Changing a minibinder against myelin protein zero-like 1 like

The target, myelin protein zero-like 1 like from Percomorphaceae: VTNAFPDTILSFLFSHQTVTGPACAITIYADSEVIVQNGTTAVLRCTFDSSEVVTKATSVSWTFQSNQPDSFGFILYFSDGKAYPGQEEFKHRVQFVGDINKKDASIQLSPAQFSDNGTFFCDVKNPPDVSGTQGRTELRVVQK

The starting binder, 83 residues long: QDALWALLILLRQFKRVFLRRGKVSEKNFENMYNIVNLMEDNPVLREEYEKFYDRIPDTKDKDEILRIIDEFIEFVEEEEAKQ

This is the structural model for those sequences.
Amino acid sequence: VTNAFPDTILSFLFSHQTVTGPACAITIYADSEVIVQNGTTAVLRCTFDSSEVVTKATSVSWTFQSNQPDSFGFILYFSDGKAYPGQEEFKHRVQFVGDINKKDASIQLSPAQFSDNGTFFCDVKNPPDVSGTQGRTELRVVQK
Amino acid sequence: QDALWALLILLRQFKRVFLRRGKVSEKNFENMYNIVNLMEDNPVLREEYEKFYDRIPDTKDKDEILRIIDEFIEFVEEEEAKQ
Repeated sequence: VTNAFPDTILSFLFSHQTVTGPACAITIYADSEVIVQNGTTAVLRCTFDSSEVVTKATSVSWTFQSNQPDSFGFILYFSDGKAYPGQEEFKHRVQFVGDINKKDASIQLSPAQFSDNGTFFCDVKNPPDVSGTQGRTELRVVQK
Repeated sequence: QDALWALLILLRQFKRVFLRRGKVSEKNFENMYNIVNLMEDNPVLREEYEKFYDRIPDTKDKDEILRIIDEFIEFVEEEEAKQ
């Protein structure tokens, strides 16, 4: 094999591609459904796999979509080790309970209310891993 | 900074709700504005969000609303890419 550049460049490109390519996608693990009684605590789990270590650039976004009315909102944003609660309806009831250094971005909602019925979405960015399917959890709040 | 990415997530949700319902609601604007407020050190974004917010209630043309949403999404995508 004449190996001045052809195979060496391809090997370099393959090595570079495997470090930065599709294997950098984040996989998110969340419960498909959580059922809790009104007034109790709901834990919304979100853990992730990433080929990269967690850094100060690691970010988590929790959003909510209500089915009735069909509305949406920002629940919590986590970045640089700090959690920023969002809309007023959740502001004093939401808490980041995960450990980002263990790739756990779970939140707690306490007390759970009937207005919390809907879909909760967890998104994670852990650069250079910048894509992945959202975690999706249906929360059902029922009467005691 | 990284809140631009979270805003894109919310904007994509906003677009999906609009496509499904054919209209926007004041509540959904208020809920989205909460993430914009986290970016207090980005006055250009805040100004562009206010333009976006002001344009949508002034029209009932759904194609125009969708265009306004897509223009703001593109703006935020460009800003996020600069980081």

The site lay mostly on the target's strands, where aromatic F72, F74, Y77 and Y84 were bordered by charged D70, E89, D123 and K125. The binder met it chiefly with helices 1 and 2. All structures were computed, and every verdict on binding came from those models rather than from measurement. Each change names a binder residue, and each mutant was built on and compared with the current lead, initially the starting binder.

1. P57K replaced a helix 3 proline that had no stable contact with the target. The mutant was predicted to bind worse and was dropped. Lysine made no lasting contact either, so the interface offered no explanation.

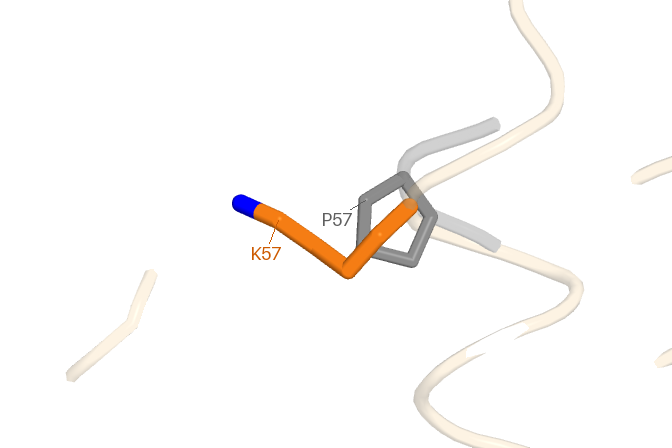
P57K with the old binder overlaid on the new pose, the old side chain gray and the new orange; target residues, blue in other close-ups, are too distant to appear. Here and below, any dashes link polar atoms that lie close in one sampled model; the discussion ignores those that don't recur across predictions.

2. E80K reversed the charge of a helix 4 glutamate that formed a salt bridge with target K125. Predicted binding became far worse, and glutamate stayed. No reliable pose emerged, perhaps because attraction had turned into repulsion between two lysines.

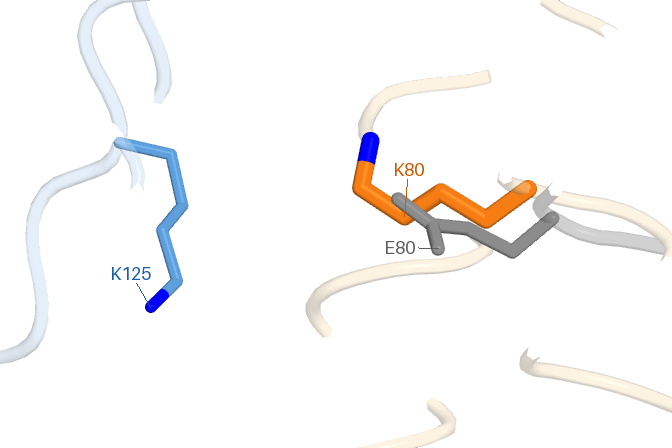
E80K beside target K125.

3. N28H altered a helix 2 asparagine that lay against target F72 and hydrogen-bonded to its backbone. This mutant was predicted to bind far worse and was discarded. The model could not place it confidently; a rigid ring may have fitted poorly so near the target's backbone.

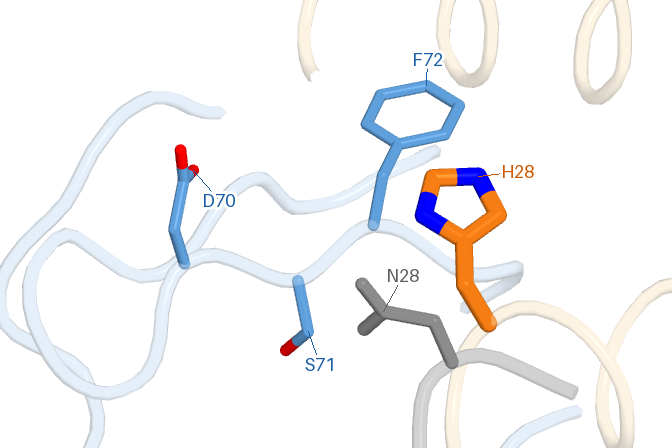
N28H with target D70, S71 and F72.

4. N31D put a charge on a helix 2 residue that hydrogen-bonded to the target's F72 backbone and touched G73 and Q87. Predicted binding was about the same, so the current lead stood. Aspartate rested on target F74 and bonded to its backbone and to Q87, apparently an even trade.

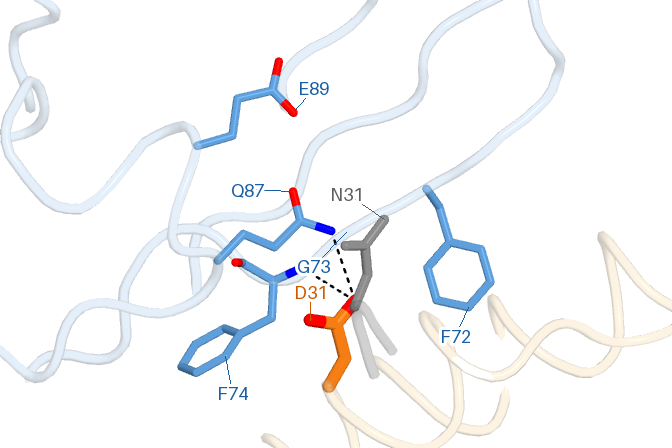
N31D among target F72, G73, F74, Q87 and E89.

5. N31S shortened the same asparagine, next to target F72, G73 and Q87. The mutant was predicted to bind better and became the current lead. Serine nestled against target G73 and F74 and hydrogen-bonded to the F74 backbone, although binder N28 lost its bond to target F72. Aspartate had reached that backbone too, so serine's advantage probably lay in being small and uncharged.

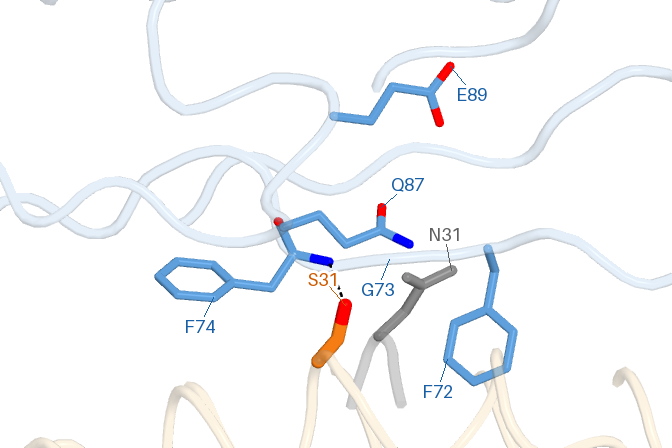
N31S among target F72, G73, F74, Q87 and E89.

6. D2S changed a loop residue whose backbone hydrogen-bonded to target Y77. The binding prediction hardly moved, and the change was not kept. Serine made the same bond, as expected of a contact that needed no side chain.

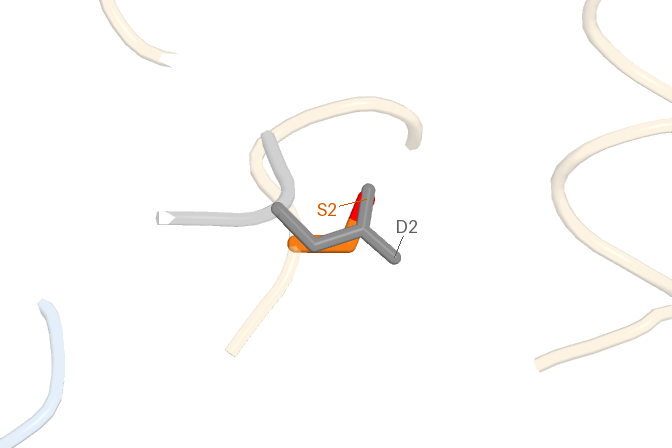
D2S, with no target residue near enough to draw.

7. A3Y enlarged a loop alanine resting on target Y77. The mutant was predicted to bind worse, so alanine remained. Tyrosine still touched Y77, but binder Q13 lost a hydrogen bond to target Q65, and binder S31 its packing on target F74. The larger ring may have nudged the binder out of position.

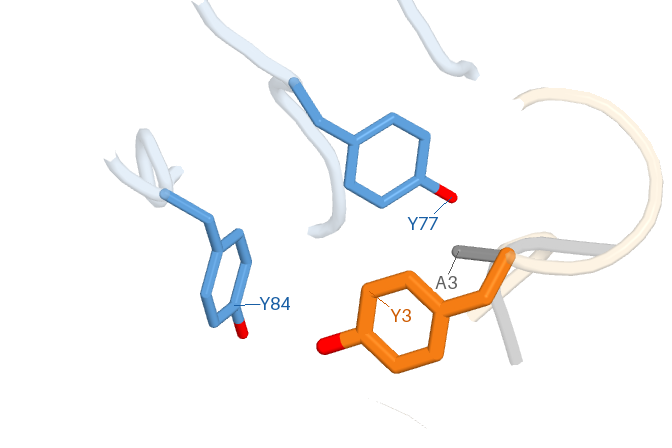
A3Y near target Y77 and Y84.

8. V17L lengthened a helix 1 valine in contact with target F72. Predicted binding was essentially unchanged, and valine was retained. Leucine also reached target D70 and S71, but the bond from binder Q13 to target Q65 disappeared, possibly cancelling any gain.

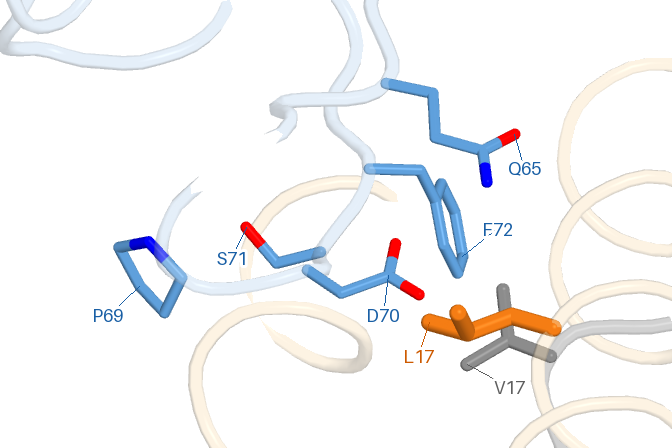
V17L with target Q65, P69, D70, S71 and F72.

9. W5Y exchanged the helix 1 tryptophan that spread across target S59, V60, S61, Y77, D123, V124 and K125. Far worse binding was predicted, and the mutant was set aside. Its position on the target was uncertain, suggesting that one ring could not fill the space occupied by two.

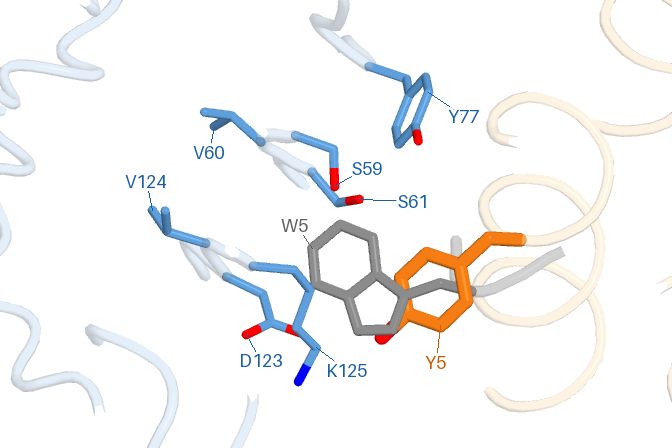
W5Y amid target S59 to S61, Y77 and D123 to K125.

10. F14V removed a helix 1 ring that leaned on target F72. The mutant was predicted to bind about equally well and was not adopted. Valine had no persistent contact, and binder L10, Q13 and V17 each lost an interaction, while N28 regained its bond to the target's F72 backbone. The ring seemed dispensable.

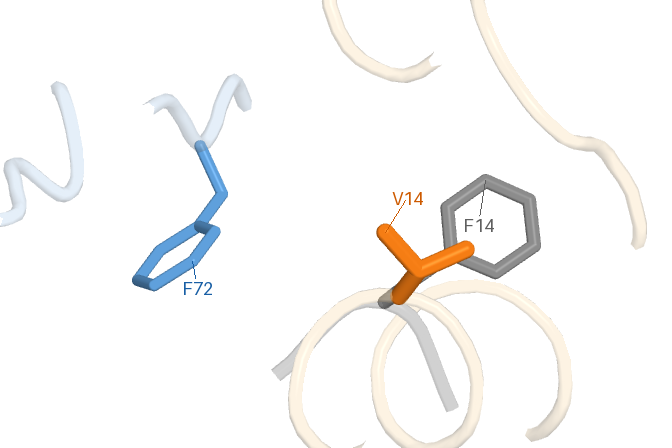
F14V beside target F72.

11. S31M placed a long, nonpolar side chain where serine touched target G73 and F74 and bonded to the F74 backbone. Binding was predicted to be far worse, so serine stayed. No trustworthy complex was obtained. Methionine probably crowded the strand and could not replace the hydrogen bond that all three smaller, polar residues had made to the target's backbone.

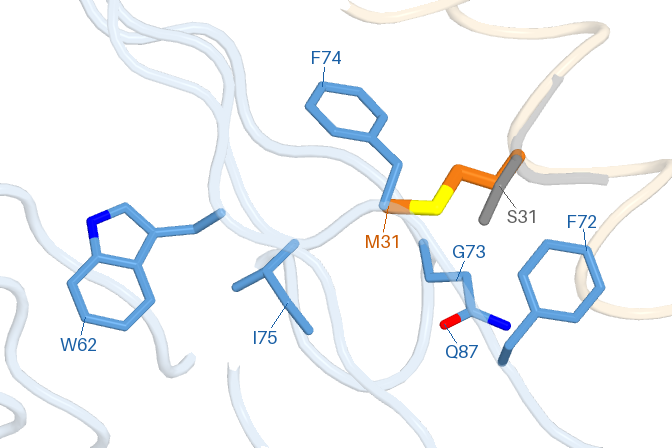
S31M overlaid on the earlier design's pose, with target W62, F72 to I75 and Q87.

12. R21K swapped one positive residue for another where helix 1 touched target D70. The predicted outcome was a tie, leaving the current lead in place. Lysine kept that contact, and binder N28 recovered its bond to the target's F72 backbone. Either long, basic side chain seemed acceptable beside the aspartate.

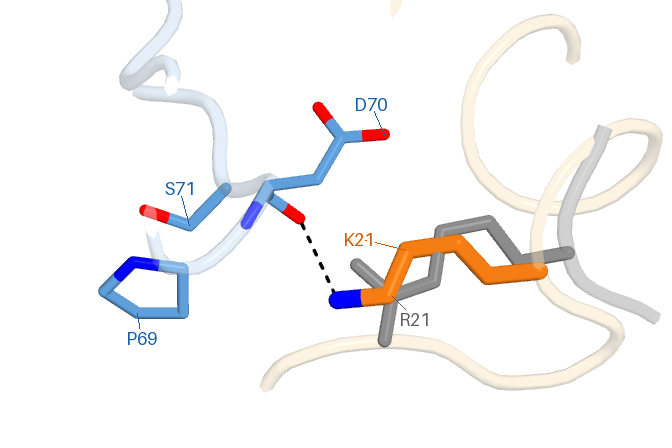
R21K near target P69, D70 and S71.

13. Q1H changed the binder's first residue, which hydrogen-bonded to target S79 and Y84 and lay against the latter. Predicted binding held level, and glutamine was kept. Histidine only grazed Y84, so those bonds at a presumably mobile chain end may have contributed little.

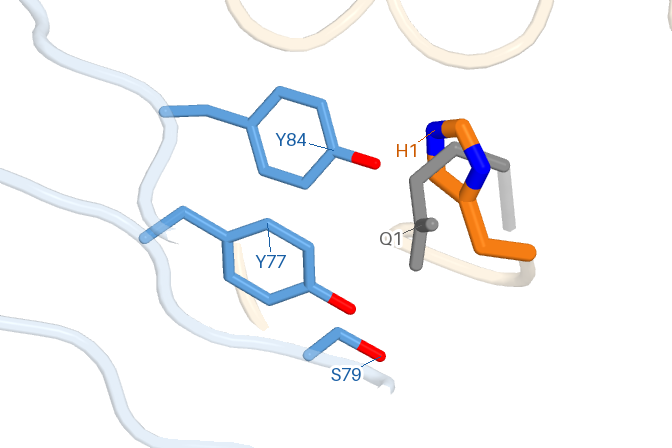
Q1H with target Y77, S79 and Y84.

14. N28E lengthened and charged the helix 2 asparagine, which in the current lead simply rested on target F72. Better binding was predicted, and this mutant took over as the current lead. Glutamate kept the contact, while binder R21 gained a hydrogen bond to the target's D70 backbone. The benefit may have been indirect, with flexible glutamate letting its neighbours settle where histidine had not.

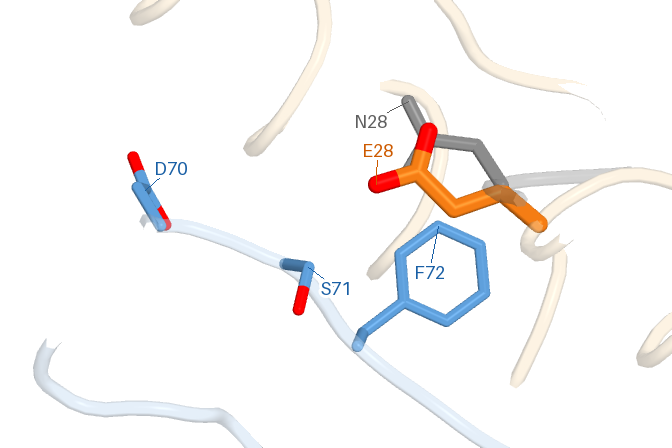
N28E with target D70, S71 and F72.

15. Q13M replaced a helix 1 glutamine that touched target T63 and F72 and hydrogen-bonded to T63. The mutant was predicted to bind much as before and went no further. Methionine gave up the bond but extended to target F121, so added nonpolar contact plausibly balanced the loss.

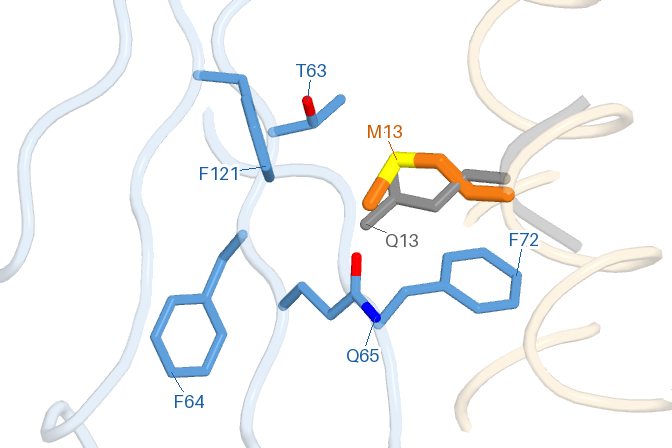
Q13M among target T63, F64, Q65, F72 and F121.

16. F14Q put a polar amide in place of the helix 1 ring against target F72. This mutant was predicted to bind far better and became the current lead. Glutamine still touched F72 and now hydrogen-bonded to its backbone, as did binder E28. Binder L10 reached target G73, though some contacts were lost and binder E30 came near the like-charged target E88. Since valine had made no difference, the gain probably came from satisfying the strand's backbone rather than merely removing the ring.

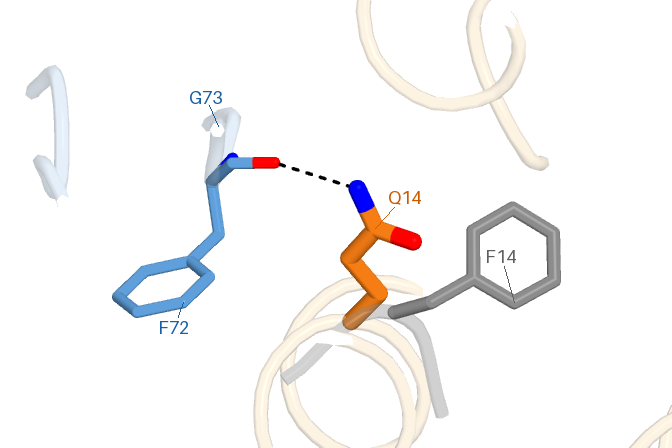
F14Q beside target F72 and G73.

17. W5Y was repeated in the current lead, where tryptophan still covered target S59 to S61, Y77 and D123 to K125. The prediction was again for far worse binding, and tryptophan stayed. The pose was once more unreliable, so gains elsewhere apparently could not compensate for the smaller ring.

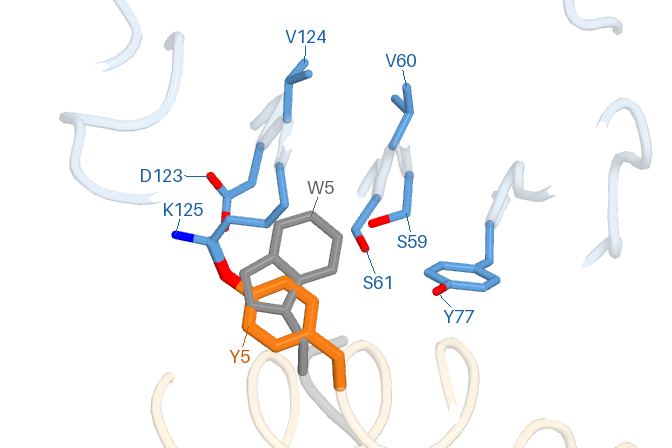
W5Y with target S59 to S61, Y77 and D123 to K125.

18. I9T made a smaller, polar residue of the helix 1 isoleucine lying against target D123. The mutant was predicted to bind far worse and was not carried forward. It had no dependable pose. Despite the charged partner, nonpolar bulk seemed important here, perhaps to support binder W5 one turn away.

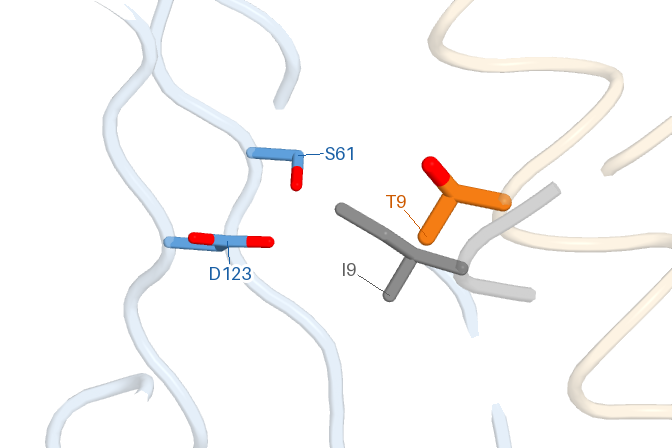
I9T near target S61 and D123.

The best design overall combined F14Q/N28E/S31 in place of the original phenylalanine and two asparagines, that is, F14Q/N28E/N31S. Its interface was modelled with confidence, and it was predicted to bind far better than the starting binder.

Its sequence: QDALWALLILLRQQKRVFLRRGKVSEKEFESMYNIVNLMEDNPVLREEYEKFYDRIPDTKDKDEILRIIDEFIEFVEEEEAKQ

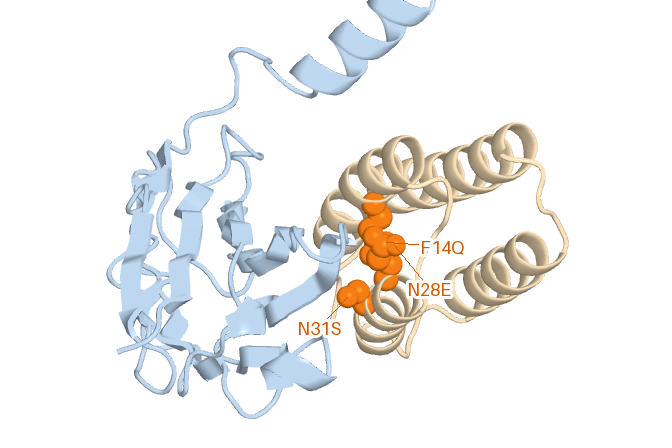
The final complex, with the target pale blue, the binder pale orange and the side chains that differ from the start as orange spheres.

For this target, the predictions favored a nonpolar anchor together with polar side chains that reached the backbone of the F72 to F74 strand. The anchor was binder W5, over target S59 to S61, Y77 and D123 to K125, with I9 beside it. Along the strand they favored glutamine at binder position 14 and glutamate at 28, both bonded to target F72, and small, neutral serine at 31, bonded to target F74. Binder L10, I35 and L38 covered target aromatics but were never varied, while positions 1, 2, 13, 17 and 21 tolerated the one replacement each received.

The predictions argued against shrinking binder W5 or I9, and against tyrosine at 3, histidine at 28 or methionine at 31. They also favored keeping binder P57 and E80 over lysine, although neither was a steady contact in the final model.